User: The target is glutathione peroxidase from Hydrogenophaga, possibly just one domain. Its site is mostly loops and strands, and the binder is an antibody Fv.

Target: MSDTARPELPDHLSIDPRSPHHVAAVFEHDIGIRFNGKERFDVAEYCISEGWVKVQSSKTVDRRGQPVLIQLKGPVEVFYR

Starting binder: VH: QVQLQESGPGLVKPSETLSLTCTVSGFSVSDSFLHWVRQAPGKGLEWLGVIDDEGEKNYNTPFTSRLTISVDTSKNQFSLKLSSVTAADTAVYYCARFRNLAFSHWGQGTLVTVSS VL: EIVLTQSPDFQSVTPKEKVTITCRASQSGLLAAHWYQQKPDQSPKLLIKHIVVKSSGIPSRFSGSGSGTDFTLTINSLEAEDAATYYCQQNNWWPFTFGQGTKLEIK

Here is the predicted structure of the unmutated complex.
């Protein structure tokens, strides 16, 4: 029994289904993302090889409805739960 | 098991401060973004604000001068204060856990009535 | 602020019928819309996250889709227990906003 229903986690993944980095099969499972060694629950997009995540930040205060996402650079690890 | 429970006075006089506490179990308040959402009777859901895991806050525009959200990590609680209330602030107040970019768990809600 | 406009506001439906609820965002570039179900006197319950992903335990009759600024919740064969108010929600832009709600009742 070597088969698995879970696709291999990609290097670059976005939750946006309109993104070229969206992989619908992955989102059928619960995934974990660590950034700088700490698991985060606010990640909308990651890239392991480039070493960044896009996360929600409540520090964004632009008066014109600025995006909630900011990019943080650092080591990224991903896993299925 | 993840649970959230709102508590506080159900009746608040106009011009006073509405104060609620959300007690959580099954996760640490330090591991999540913690939100408050309210719903006036017969009306839709209204997002109030959030406190993140670093203590930074973002409040919905109408509430920026009246709203304070805070966390008490030692009690695994977070709280809401809304000052200078009027009858328009009568609502069911929900605390909610934000995980994987959605509101995954909600408290049972608590009705707060603003009346003389 | 991103305004989410749902359609219809209210619909009286017969069991087994297909129901479609739409949510239109006032601005393009939304990352994801989410859908919540709220039964009378209950807390909201997450149905669909990230436009298309059903939450754990959600029946197969529920599905979500999106194109441009328009997002859709579909109930393929309505059951009586689906009588509730449905809300779309966005969290791509501050502040977070909800649609005004769509109430479904059984005929």
């Amino acid at each position: 029994m070597s088969d698995t229903a879970r696709p291999e986690l990609p290097d670059h993944l976005s939750i946006d289904p309109r993104s070229p980095h969206h992989v619908a099969a992955v989102f059928e499972h619960d995934i974990g993302i660590r950034f700088n060694g700490k698991e985060r629950f606010d990640v909308a997009e990651y890239c392991i090889s480039e070493g960044w995540v896009k996360v929600q930040s409540s520090k964004t205060v632009d008066r014109r409805g600025q995006p909630v996402l900011i990019q943080l650079k650092g080591p990224v690890e991903v896993f299925y739960r | 098991q993840v649970q959230l429970q709102e508590s506080g006075p159900g009746l608040v006089k106009p011009s006073e401060t509405l104060s609620l506490t959300c007690t959580v179990s099954g996760f640490s308040v330090s591991d999540s973004f913690l939100h408050w959402v309210r719903q006036a009777p017969g009306k839709g859901l209204e997002w109030l604000g959030v406190i993140d895991d670093e203590g930074e806050k973002n409040y919905n525009t109408p509430f920026t001068s009246r709203l304070t959200i805070s966390v008490d990590t030692s009690k695994n609680q977070f709280s809401l204060k809304l000052s200078s209330v009027t009858a328009a602030d009568t609502a069911v107040y929900y605390c909610a856990r934000f995980r994987n970019l959605a509101f995954s768990h909600w408290g049972q809600g608590t009705l707060v009535t603003v009346s003389s | 602020e991103i305004v989410l406009t749902q359609s219809p506001d209210f619909q009286s439906v017969t069991p087994k019928e297909k129901v479609t609820i739409t949510c239109r965002a006032s601005q393009s570039g939304l990352l994801a819309a989410h859908w919540y179900q709220q039964k009378p006197d209950q807390s909201p319950k997450l149905l669909i996250k990230h436009i298309v992903v059903k939450s754990s335990g959600i029946p197969s009759r529920f599905s979500g889709s999106g194109s441009g600024t328009d997002f859709t919740l579909t109930i393929n064969s309505l059951e009586a227990e689906d009588a509730a108010t449905y809300y779309c929600q966005q969290n791509n832009w501050w502040p977070f906003t909800f649609g005004q709600g769509t109430k479904l009742e059984i005929k």

How do they meet?

Reply: All structures and outcomes here are computed predictions, not measurements. H: and L: mark the binder's heavy and light chains, target residues have no prefix, and numbering is sequential along each chain.

H:R99 and H:N100 meet F41, while H:L101 nestles against I15, D42, V43 and A44. The light chain reaches I15 to R18, F27 and the region around Q56 and P67. This design is our first baseline.

User: Does the L:W94R variant still hold onto the target as well as before?

Reply: Yes, about as well in the prediction, so the baseline stays. Tryptophan hydrogen-bonds to the S57 backbone and touches S57, S58 and T60. Arginine keeps only S58, suggesting the ring is dispensable.

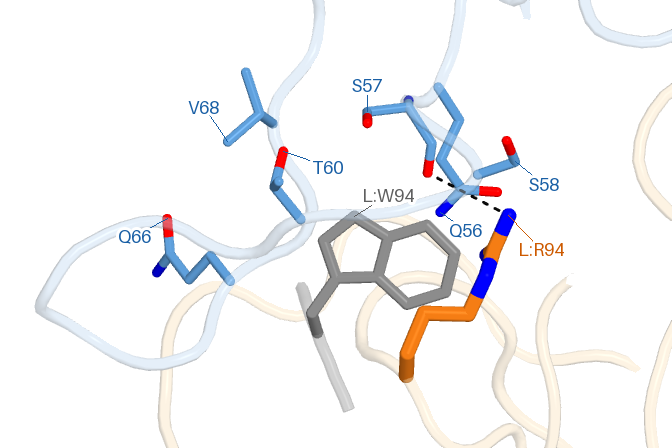
L:W94R near S57, S58 and T60, with the old side chain gray, the new one orange and target residues blue. Dashes in these pictures mark polar contacts in a single prediction; a bond that most other predictions lack is treated as absent in the text.

User: How do H:D31F, H:R99I and L:F96L affect recognition?

Reply: Predicted recognition looks essentially the same, and none is kept. H:I99 retains the F41 contact without placing a positive charge beside R81. H:F31 trades a faint touch on F41 for K38, while L:L96 loses a marginal contact with Q56.

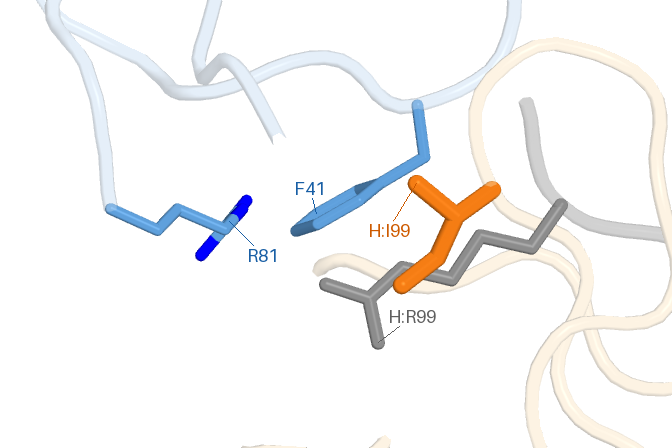
H:R99I beside F41 and R81.

User: Would H:E56D, H:L101I and L:F96L likely compromise the hold?

Reply: Unlikely; the predicted hold stays about the same, and the baseline stands. Originally H:E56 touches K59 and H:L101 sits against I15 and D42 to A44, but the variant cannot be placed reliably, so contacts cannot explain the result.

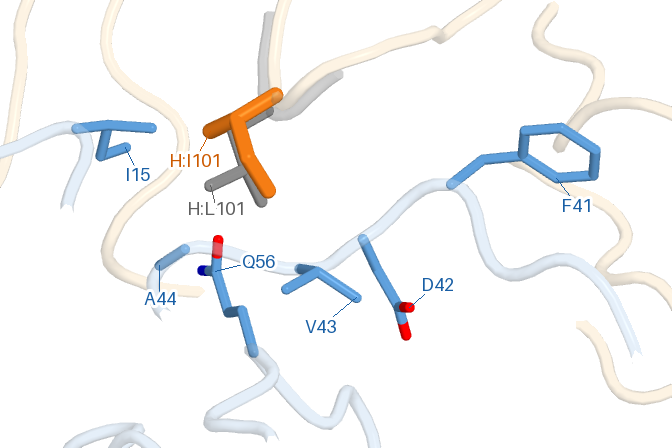
H:L101I among I15, D42, V43 and A44.

User: With H:F33W, L:V53S and L:N91L, does the binder hold on as well?

Reply: Yes, and it is predicted to do even better, becoming the baseline. The larger H:W33 ring reaches F41 as well as D42. L:S53 only grazes F27, and L:L91 loses its backbone hydrogen bond to Q56. The binder shifts, giving up heavy-chain contacts with S58 and K59 while forming salt bridges from H:E54 to K38 and H:D31 to R81. No single substitution can take the credit.

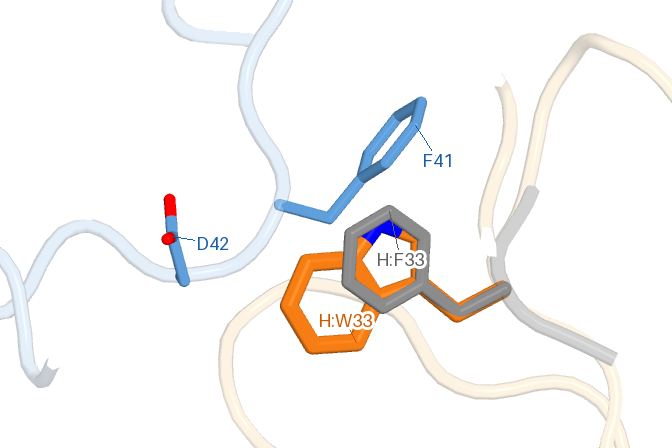
H:F33W beside F41 and D42, with the old binder laid onto the new pose.

User: What do L:G29D and L:I51R do to recognition?

Reply: Modelled recognition improves, and both carry forward. L:D29 brushes R18 where glycine had no stable contact, and L:R51 rests against P17 as isoleucine did. L:S53 gains a hydrogen bond to the A24 backbone, though heavy-chain salt bridges to R81 and D30 disappear. An acid near positively charged R18 may help.

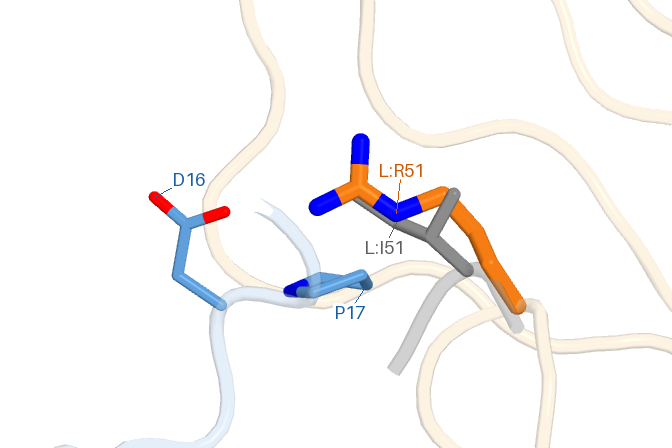
L:I51R beside D16 and P17.

User: Would H:S32D, H:D53E and H:R99E compromise the hold?

Reply: Yes, severely in the prediction, so they are dropped. In the baseline, H:S32 skims F41, H:D53 pairs with K38, and H:R99 pairs with E39 while touching F41 and R81. The variant has no dependable pose, but added negative charge near E39 could be unfavorable.

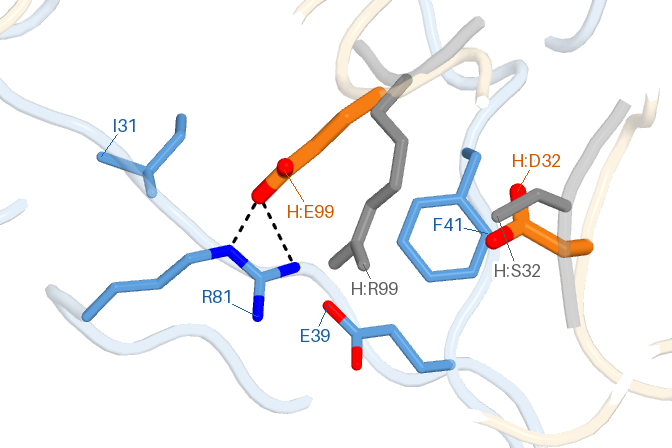
H:R99E and H:S32D near E39, F41 and R81.

User: Does the L:N92S variant hold on as well as before?

Reply: Yes, and even better by prediction, making it the baseline. Both residues hydrogen-bond to Q56 through their backbone, and the L:L30 backbone now bonds to R18. The smaller side chain may let neighboring loops settle.

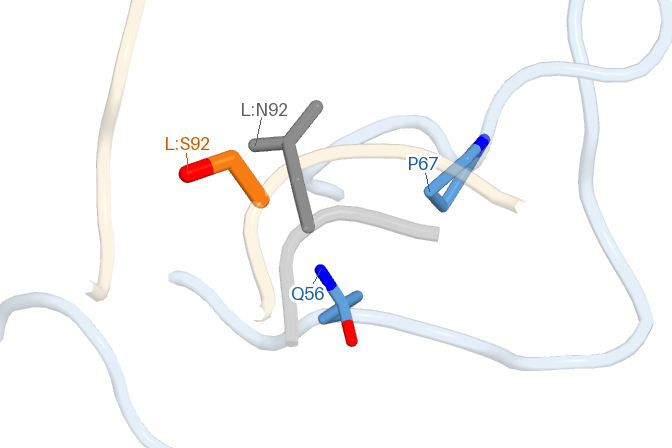
L:N92S beside Q56 and P67.

User: Could you help me understand the effect of H:D52Y and L:S53E on recognition?

Reply: Predicted recognition suffers greatly, and neither is kept. H:Y52 loses the hydrogen bond that aspartate makes to S58 in this baseline. L:E53 bonds to H22 instead of the A24 backbone, and light-chain contacts with P17 and R18 fall away. Both sites may prefer short polar side chains, though either substitution could be responsible.

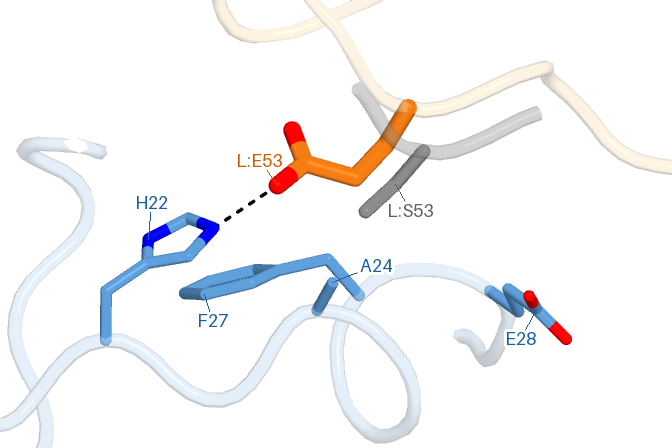
L:S53E among H22, A24 and F27.

User: Are H:W33F and L:W93S likely to loosen the hold?

Reply: Yes, the computed hold is far worse, so the baseline stays. H:W33 lies against D42 and S58, whereas phenylalanine scarcely reaches D42. L:S93 keeps Q66 but loses P67. Reduced contact surface is a plausible cause, with the blame unresolved.

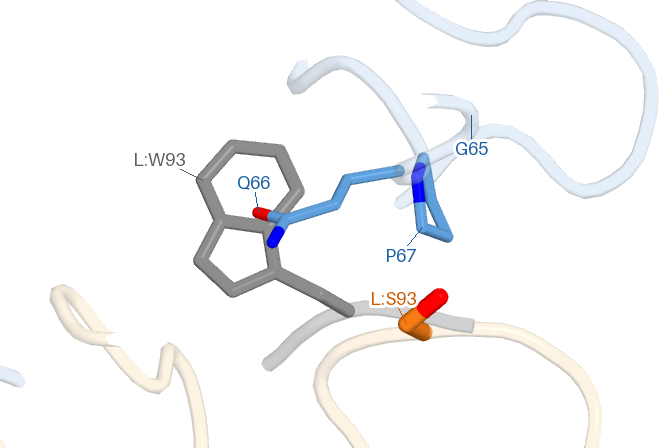
L:W93S beside Q66 and P67.

User: Does a variant with H:R97Y, L:L31T and L:W93H still hold on as well?

Reply: No, it is predicted to hold on far less well and is set aside. In the baseline, H:R97 grazes F41, L:L31 fits against I15, A44 and L69, and L:W93 covers Q66 and P67. The new pose is uncertain, but small, polar threonine may suit leucine's hydrophobic patch poorly.

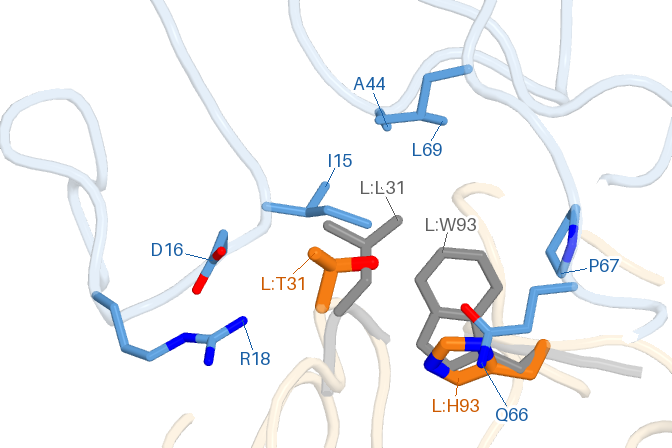
L:W93H and L:L31T with I15, A44, Q66, P67 and L69.

User: How does recognition respond to L:W93G and L:W94R?

Reply: It improves in the prediction, and both join the baseline. L:G93 gives up Q66 and P67 for a light touch on Q56, while L:R94 keeps S58 but loses P67. These losses do not explain the gain. Since L:W94R alone was neutral earlier, glycine's flexibility may matter, but the background differs.

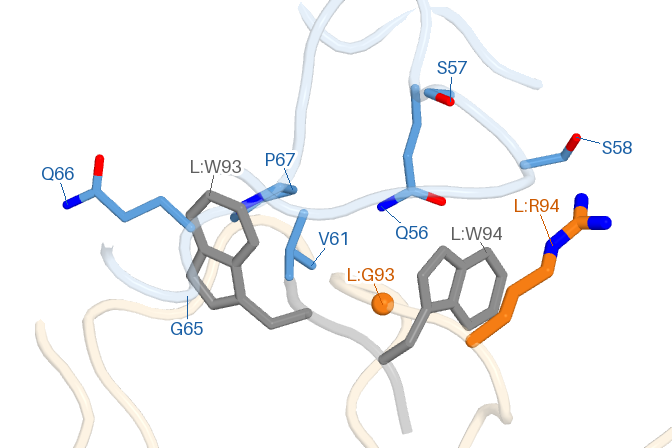
L:W93G and L:W94R near Q56, S58, Q66 and P67.

User: Would H:S32A and L:K54L weaken the hold?

Reply: Unlikely; it is expected to tighten, and both are kept. H:A32 skims F41 as serine did, and L:L54 stays marginally in touch with E28 while losing F27. Such faint contacts offer no clear explanation.

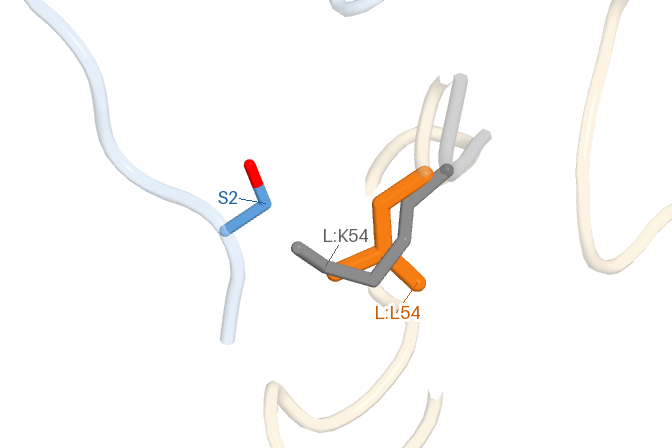
L:K54L with target residue S2.

User: Does the binder hold on as well with H:R99T, H:N100I and L:R94T?

Reply: Yes, about as well in the model, leaving the baseline unchanged. H:T99 keeps F41 but loses R81 and arginine's current salt bridge to D30. H:I100 replaces a hydrogen bond to the I31 backbone with hydrophobic contact against I31 and I33, preserving its backbone bond to F41. L:T94 only brushes S58. Gains and losses may cancel.

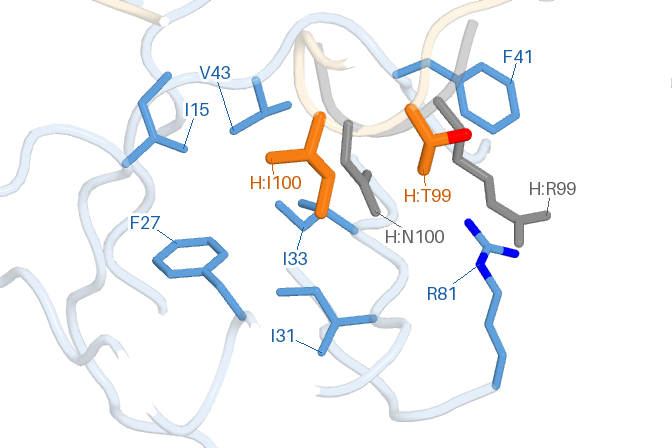
H:N100I and H:R99T near I31, I33, F41 and R81.

User: What is the effect of H:S104D, L:A32V and L:P95K on recognition?

Reply: Predicted recognition improves, and all carry forward. L:V32 adds a light touch on Q56 to alanine's on I15, and L:K95, like proline, makes no lasting contact. H:D104 approaches the like-charged D30, which loses its salt bridge to H:R99. Meanwhile H:N100 bonds to D30, H:D53 meets F41 and L:D29 settles against R18, so the benefit may be indirect.

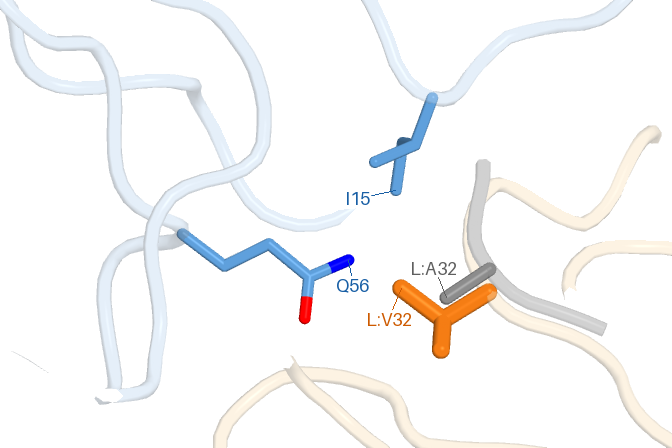
L:A32V beside I15 and Q56.

User: Would H:F98Y and L:R51F likely compromise the hold?

Reply: Yes, the predicted hold is far worse, and both are discarded. H:Y98 remains at the fringe of F41, and L:F51 presses more closely on P17 than arginine does. However, H:N100 and H:L101 lose their backbone hydrogen bonds with F41, and L:D29 no longer rests against R18, which may outweigh that gain.

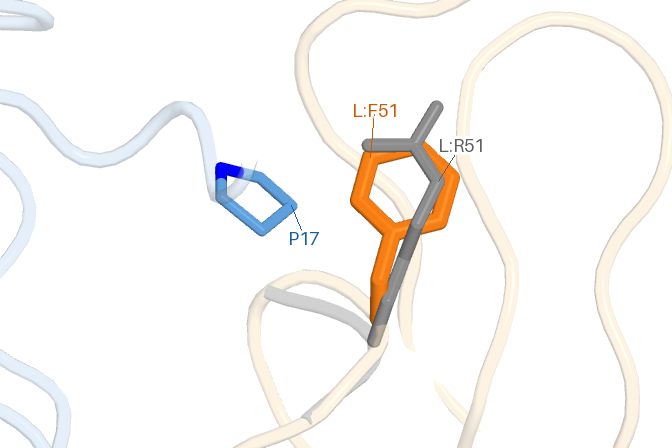
L:R51F beside P17.

User: Which design is best overall?

Reply: The baseline reached with H:S104D, L:A32V and L:P95K, which is predicted to be far better than the start. It also carries H:S32A, H:F33W, L:G29D, L:I51R, L:V53S, L:K54L, L:N91L, L:N92S, L:W93G and L:W94R.

Final binder: VH: QVQLQESGPGLVKPSETLSLTCTVSGFSVSDAWLHWVRQAPGKGLEWLGVIDDEGEKNYNTPFTSRLTISVDTSKNQFSLKLSSVTAADTAVYYCARFRNLAFDHWGQGTLVTVSS VL: EIVLTQSPDFQSVTPKEKVTITCRASQSDLLVAHWYQQKPDQSPKLLIKHRVSLSSGIPSRFSGSGSGTDFTLTINSLEAEDAATYYCQQLSGRKFTFGQGTKLEIK

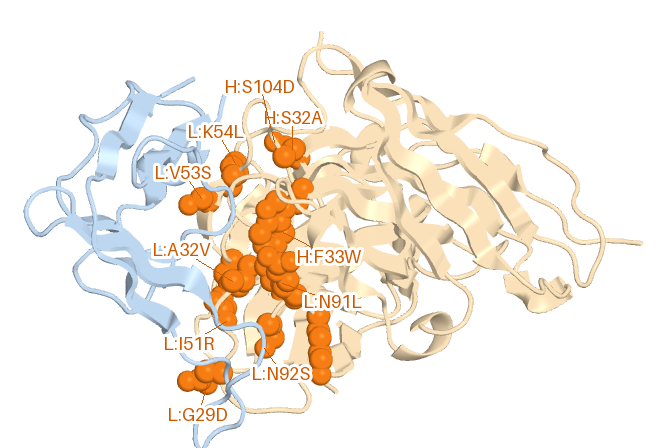
The final complex, with the target pale blue, the binder pale orange and side chains that differ from the start as orange spheres.

User: What does this target want from a binder?

Reply: The predictions favor backbone pairing of H:N100 and H:L101 with F41, a large aromatic at H:W33, and hydrophobic cover for I15 from H:L101 and L:L31. Acids suit the basic residues, with H:D53 and H:E54 facing K38, and L:D29 facing R18 and R64. Small residues fit at L:S53 by A24, and at L:S92 and L:G93 near P67 and Q56. Of the retained substitutions, only L:N92S shows a benefit in isolation.

H:R99 appears to tolerate neutral replacements. The predictions disfavor variants that add acids around it, put a polar residue at L:L31, enlarge H:D52 and L:S53 together, or disturb the backbone pairing with F41, though each warning rests on combined substitutions.